The binder, a 124-residue nanobody, covered a face of β-strands on phosphate-selective porin O and P from Prevotella sp. tf2-5, where charged and polar side chains lay among hydrophobic ones. Every structure and binding outcome described here was computed, and none was measured.

Target sequence, possibly one domain of the protein: MIRNSVIGELHYQPAAHWNLFVKGAVEKASLRKVEAFRNYRTSYTYQAAVQWFPDLTQDARLSLAYVGKSVKYKDGCGLEDYNNNRIELSLIYRIKVY

Starting nanobody: QVQLVESGGGLVQAGDSLTLSCAASGRTYSINSIGWFRQHPGKEREFVASIFLKYGETYYADSVKGRFTISRDDVKNMVYLQMNSLKPEDTAVYYCAADLSPFYTREDLLYHYWGQGTQVTVSS

This is the structural model for those sequences.
């Protein structure tokens, strides 16, 4: 399988306790040696998040993210398009014991 | 540019252990995290585990928690996936991938660089 993709992102920190980011990608996939399956799948993925840091060490953060995916198939390849979307809430903290 | 090469795949029995390695080269200072993904036949890639290289934070898919451990060697620019208590369901091509962003994601399409993959086959 051959995959060609472009990824882009934006990051903005409006204050010491806050990060905002958006990241997205487009991928086109092909099967090797099968011309009918050249670029048979196009995938779009996007993630946007707001992160809050309780203190300035940034050892802990609360993150709220949207994640979206959209997959489109070439007509006649026998596969159906689909989408999914989700919201992720996470608490992330560093433990510096190794 | 970043290059990733996986190694350590093979054929093992259920219950065995196996260690995968991911060697990074090129502009490795730009990598914020290394993730392992796997692809079962006929399925999309799924997230397995990741490690953030600055502080060593690790994340695991629920299906591998307690059995797999991700680790790193910063001097050698290596990331390892220790796979214990292997099951036939773990049979897949395993890929390492590099994310240049400082933000956590399980989305394979949001990783910037990919290795070629290494086959792991677990027989009953």
């Amino acid at each position: 399988m051959i995959r060609n993709s472009v990824i882009g992102e934006l990051h903005y920190q409006p204050a010491a306790h806050w990060n905002l980011f958006v990241k997205g990608a487009v991928e086109k996939a092909s099967l090797r040696k099968v011309e009918a399956f050249r670029n048979y799948r196009t995938s779009y993925t996007y993630q946007a998040a707001v992160q809050w840091f309780p203190d300035l060490t940034q050892d802990a953060r609360l993150s709220l993210a949207y994640v979206g995916k959209s997959v489109k198939y070439k007509d006649g390849c026998g596969l159906e398009d689909y989408n999914n979307n989700r919201i992720e809430l996470s608490l992330i903290y560093r433990i510096k014991v190794y | 540019q970043v290059q990733l090469v996986e190694s350590g795949g093979g054929l093992v029995q259920a219950g065995d252990s196996l260690t995968l390695s991911c060697a990074a080269s090129g502009r490795t200072y730009s990598i914020n995290s290394i993730g392992w993904f796997r692809q079962h036949p006929g399925k999309e890639r799924e997230f397995v585990a990741s490690i953030f290289l600055k502080y060593g934070e690790t994340y695991y898919a629920d299906s591998v928690k307690g059995r797999f451990t991700i680790s790193r060697d910063d001097v050698k620019n290596m990331v390892y996936l220790q796979m214990n208590s292997l099951k036939p369901e773990d049979t897949a091509v395993y890929y390492c991938a590099a994310d240049l962003s400082p933000f956590y994601t399980r989305e394979d399409l949001l990783y910037h660089y990919w290795g070629q993959g290494t086959q792991v086959t677990v027989s009953s």

Residues were numbered sequentially along each chain, not by an antibody scheme. All swaps were in the binder, and each mutant was built on and compared with the reference, the best design up to that point.

Swapping in Y55Q/Y104I gave a weaker predicted binder. In CDR2, Q55 lay against target R94 as the tyrosine had, and in CDR3, I104 kept the backbone hydrogen bond to target Q47. The contacts explained little, and neither swap could be singled out. The starting design remained the reference.

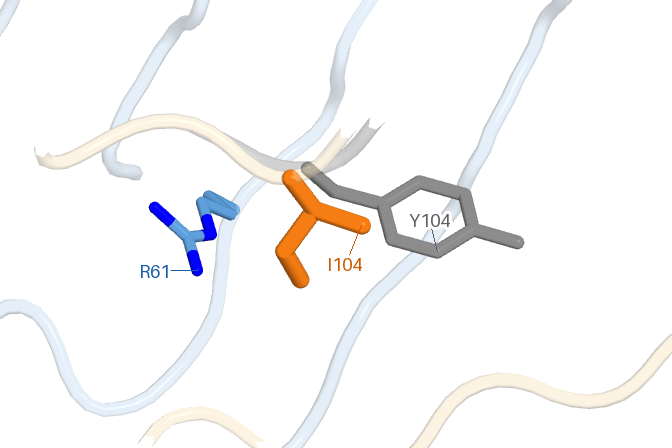
Y104I near target R61, with the old side chain in gray, the new one in orange and target residues in blue. Each close-up shows one of several predicted models, with close polar atoms joined by dashes; the discussion ignores those that don't recur across predictions.

F103I outperformed the reference in the predictions. The CDR3 phenylalanine had packed against target H11, F21 and Q51; isoleucine kept F21 and Q51 and exchanged H11 for A49. A smaller, branched side chain may have fitted this patch more comfortably. Binder Y104 and T105 lost their hydrogen bonds to target Q47, while binder F52 and E57 reached target I92. This mutant became the reference.

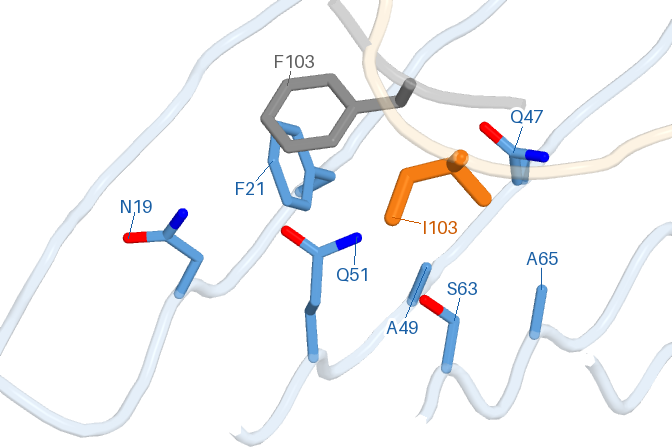
F103I among target F21, Q47, A49, Q51 and S63.

Modeling suggested that the binder gained affinity with Y55E. In the reference, the tyrosine had hydrogen-bonded to the backbone of target Q58 and rested on I92 and R94. Glutamate gave up that bond but formed a salt bridge with target R61 and packed along I92, Y93 and R94. An acid plausibly suited a site flanked by arginines. Y55E was carried forward with F103I.

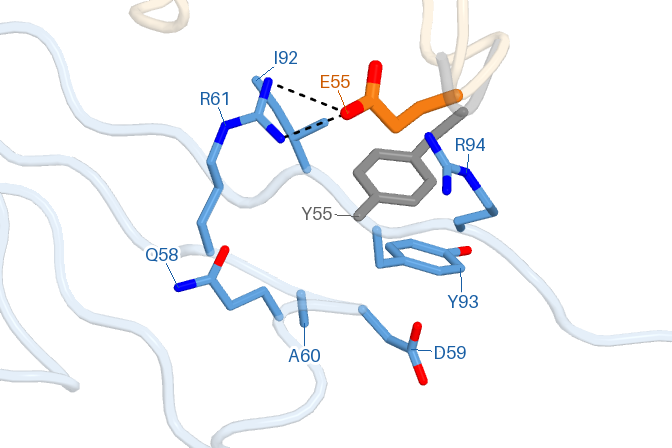
Y55E with target Q58, R61, I92, Y93 and R94.

L109A left the predicted stability of the complex about the same. The CDR3 leucine had packed against target E27, S43 and T45, whereas alanine only grazed the surface. The leucine's bulk apparently contributed little, but the swap brought no gain and was not kept.

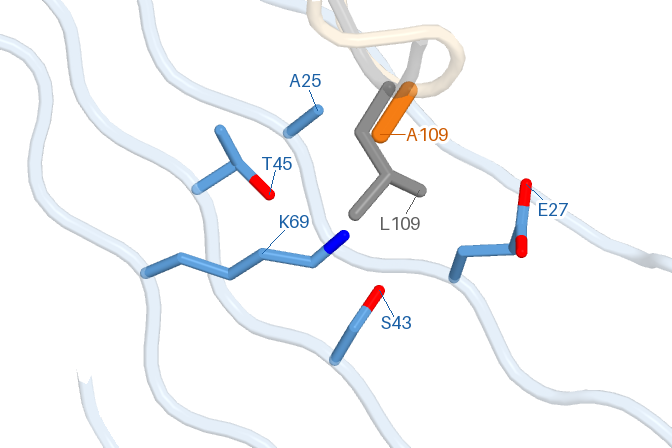
L109A beside target A25, E27, S43, T45 and K69.

There was reason to expect that I103Q made binding neither stronger nor weaker. Like isoleucine, glutamine lay against target F21 and A49, and its amide hydrogen-bonded to Q51 and S63. These bonds may have just repaid the cost of taking a polar group out of water. The reference kept I103.

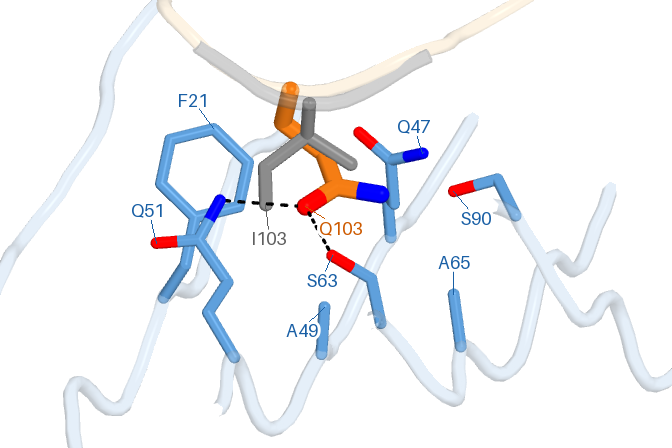
I103Q with target F21, A49, Q51 and S63.

With D99Q/T105K swapped in, the binder was predicted to be far weaker. In the reference's CDR3, D99 had formed a salt bridge with target K23, and T105 a hydrogen bond with target E88. The mutant could not be placed reliably on the target. Removing an acid and adding a base near K23 may have been unfavorable, but the two effects could not be separated.

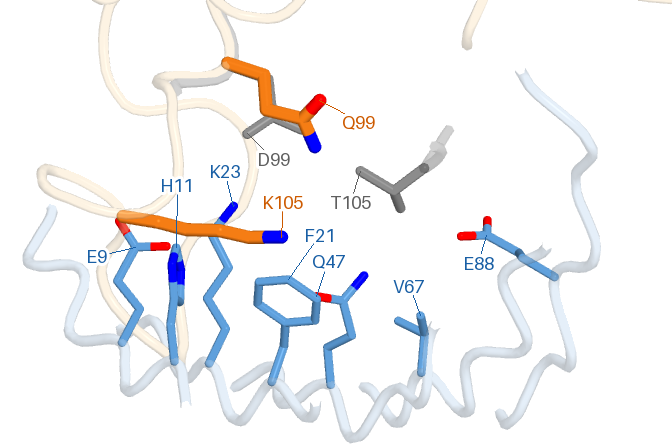
D99Q/T105K laid onto the reference pose, near target E9, K23, Q47 and E88.

E107M fell far below the reference in predicted binding. This CDR3 glutamate had packed against target V67 and K69 and made salt bridges with K69 and R86. Methionine offered similar length without the charge, and no dependable binding arrangement emerged, suggesting that the charge pairing mattered.

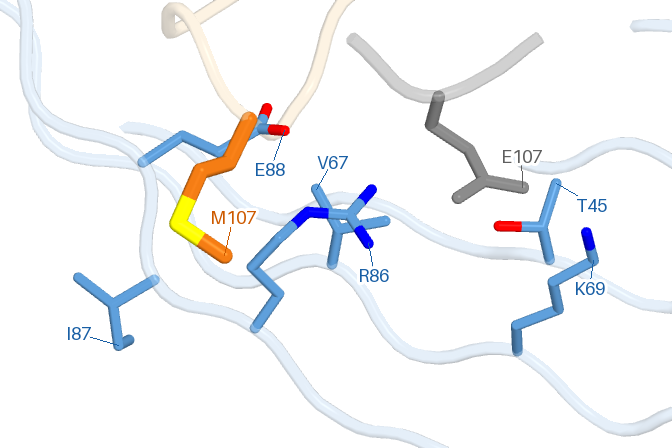
E107M overlaid on the reference pose, with target V67, K69 and R86.

In the models, T105I cost the binder affinity. Threonine's hydrogen bond to target E88 gave way to isoleucine packing against target Q47, and binder I103 lost touch with target A49 and Q51. Both side chains are β-branched, so the missing hydroxyl or the added bulk was the likely cause. T105 stayed.

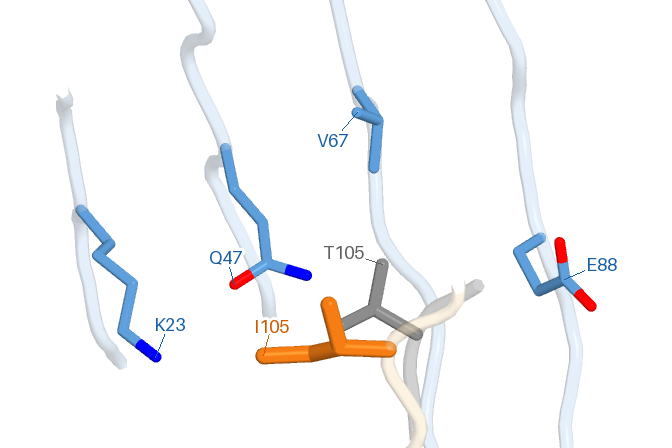
T105I among target K23, Q47, V67 and E88.

Y59L was predicted to destabilize the complex. The CDR2 tyrosine had rested on target S90 and hydrogen-bonded to the backbone of L91. Leucine, shorter and without a hydroxyl, held no lasting contact, and binder T105 and R106 also lost their bonds to target E88. The tyrosine may have helped hold both loops against this strand, and it was retained.

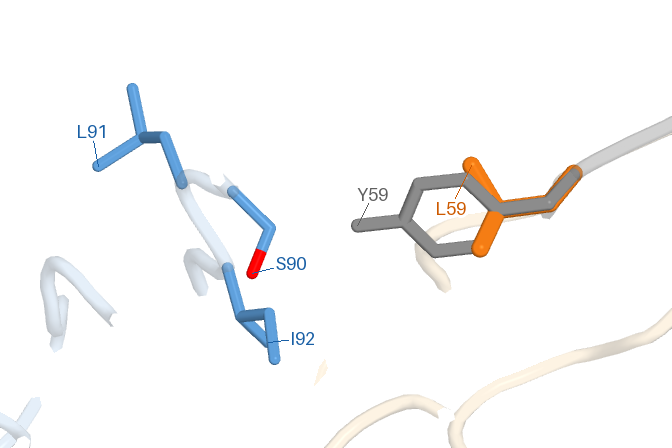
Y59L alongside target S90, L91 and I92.

E55N was expected to weaken binding. Glutamate had paired with target R61 and packed along I92 to R94, but the shorter, neutral asparagine merely brushed R94. Binder Y59 also lost its bond to target L91. Charge, reach or both could have accounted for the decline.

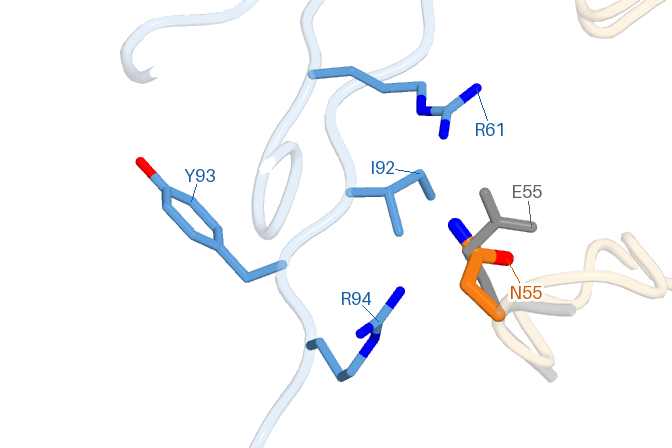
E55N with target R61, I92, Y93 and R94.

Swapping in E107P produced a far weaker predicted binder, with no trustworthy placement on the target. Proline removed the carboxylate that had bridged target K69 and R86, and may also have strained the loop. Since methionine had fared similarly, the lost charge was the simplest shared explanation.

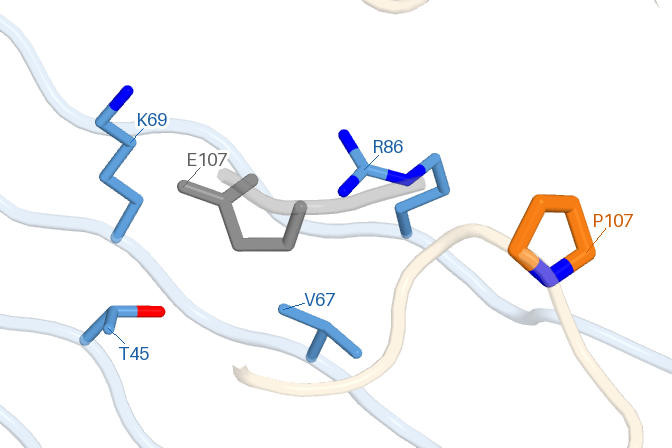
E107P superimposed on the reference pose, near target T45, V67, K69 and R86.

E55D underperformed the reference by a wide margin in the predictions. The binder adopted a different pose, in which aspartate had no persistent contact with the target. The charge was unchanged, so glutamate's extra methylene was probably needed to reach target R61 while lying along I92 to R94. The contacts did not explain why aspartate fared worse than asparagine. E55 stayed.

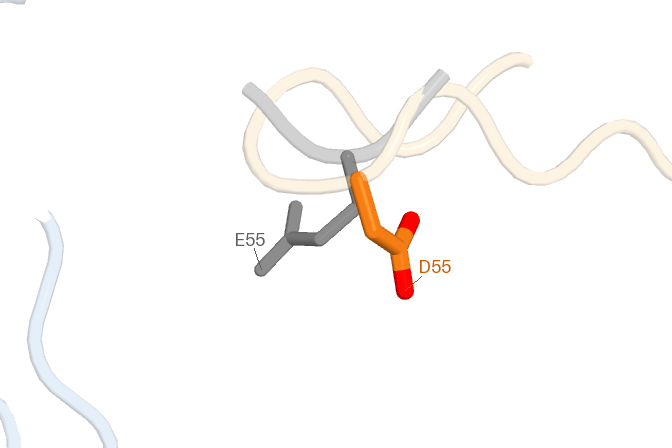
E55D with the reference binder laid onto the new pose, where no target residue was close enough to draw.

Modeling indicated a gain in affinity with P102D/Y104W, both in CDR3. Aspartate kept proline's backbone hydrogen bonds to target Q51 and R61 but not its packing against F21, which binder S101 now touched. Tryptophan covered target E88 as well as S90, which tyrosine had already contacted. The broader ring or the extra acid near R61 may have helped, though neither was tested alone. Framework Q39 and E44 of the binder lost polar contacts, yet the mutant became the reference.

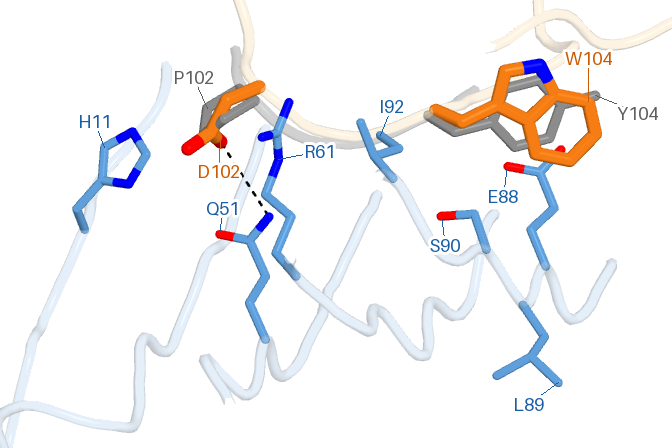
P102D/Y104W with target Q51, R61, E88 and S90.

The reversion E55Y destabilized the modeled complex. Tyrosine still packed along target I92, Y93 and R94, but a hydrogen bond replaced the salt bridge to R61. Binder D102 picked up a salt bridge with that arginine, apparently without making up the difference. This again favored a long acid at position 55.

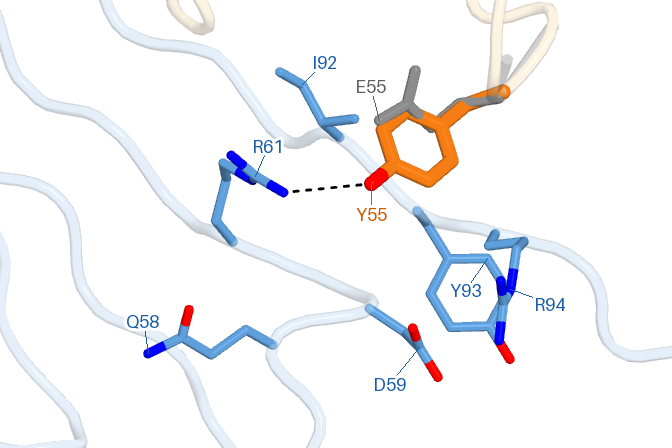
E55Y near target Q58, R61, I92, Y93 and R94.

There was reason to expect much weaker binding from F52Y/L110R. In CDR2, F52 had packed against target I92; in CDR3, L110 had lain on target K23, T45 and Q47, with a backbone hydrogen bond to K23. The mutant's position on the target was left uncertain. Arginine beside that lysine could have been repulsive, but the added hydroxyl at position 52 could not be ruled out.

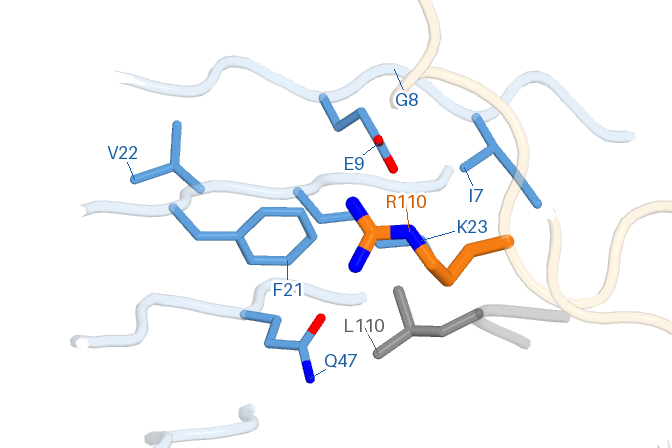
L110R laid onto the reference pose, with target I7, E9, F21, K23 and Q47.

F52L made for a weaker predicted binder. Leucine still touched target I92, but binder E55 lost its packing on target Y93, and binder Y59 and D102 lost their hydrogen bonds to target L91 and R61. The aromatic ring may have supported these neighboring contacts. The reference was unchanged.

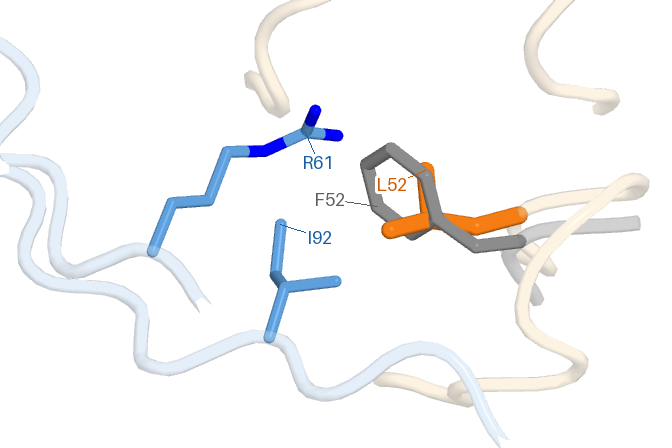
F52L beside target R61 and I92.

The best design overall was Y55E/P102D/F103I/Y104W. It was predicted to bind far better than the starting nanobody, and its interface was modeled with confidence.

Final sequence: QVQLVESGGGLVQAGDSLTLSCAASGRTYSINSIGWFRQHPGKEREFVASIFLKEGETYYADSVKGRFTISRDDVKNMVYLQMNSLKPEDTAVYYCAADLSDIWTREDLLYHYWGQGTQVTVSS

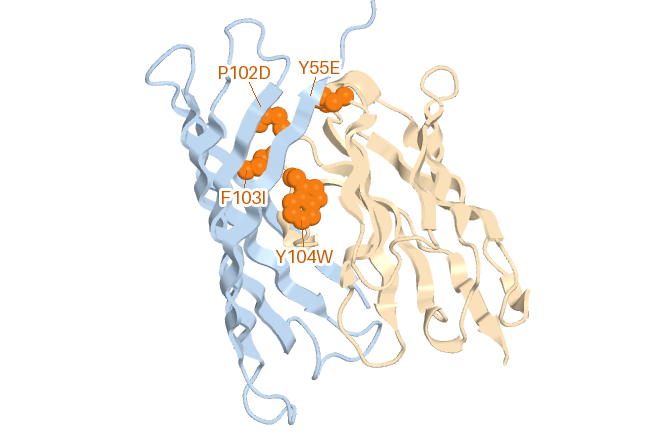
The final complex, with the target in pale blue, the binder in pale orange and side chains that differ from the start as orange spheres.

The predictions favored a binder that met this target's basic residues with well-placed acids: E55 reaching target R61, and E107 bridging target K69 and R86. In CDR2, they preferred aromatic F52 on target I92 and Y59 bonded to the backbone of target L91. In CDR3, they favored threonine at 105 for target E88, and isoleucine over phenylalanine at 103 for target F21, with glutamine about as good as isoleucine. Binder position 109 tolerated alanine. Binder D102 and W104 were supported only as a pair, and the case for keeping D99 and L110 against target K23 also rested on double swaps. The changes to avoid, by these predictions, were shortening or neutralizing E55, removing the charge at 107, replacing F52, Y59 or T105 with aliphatic side chains and, more tentatively, adding positive charge near target K23.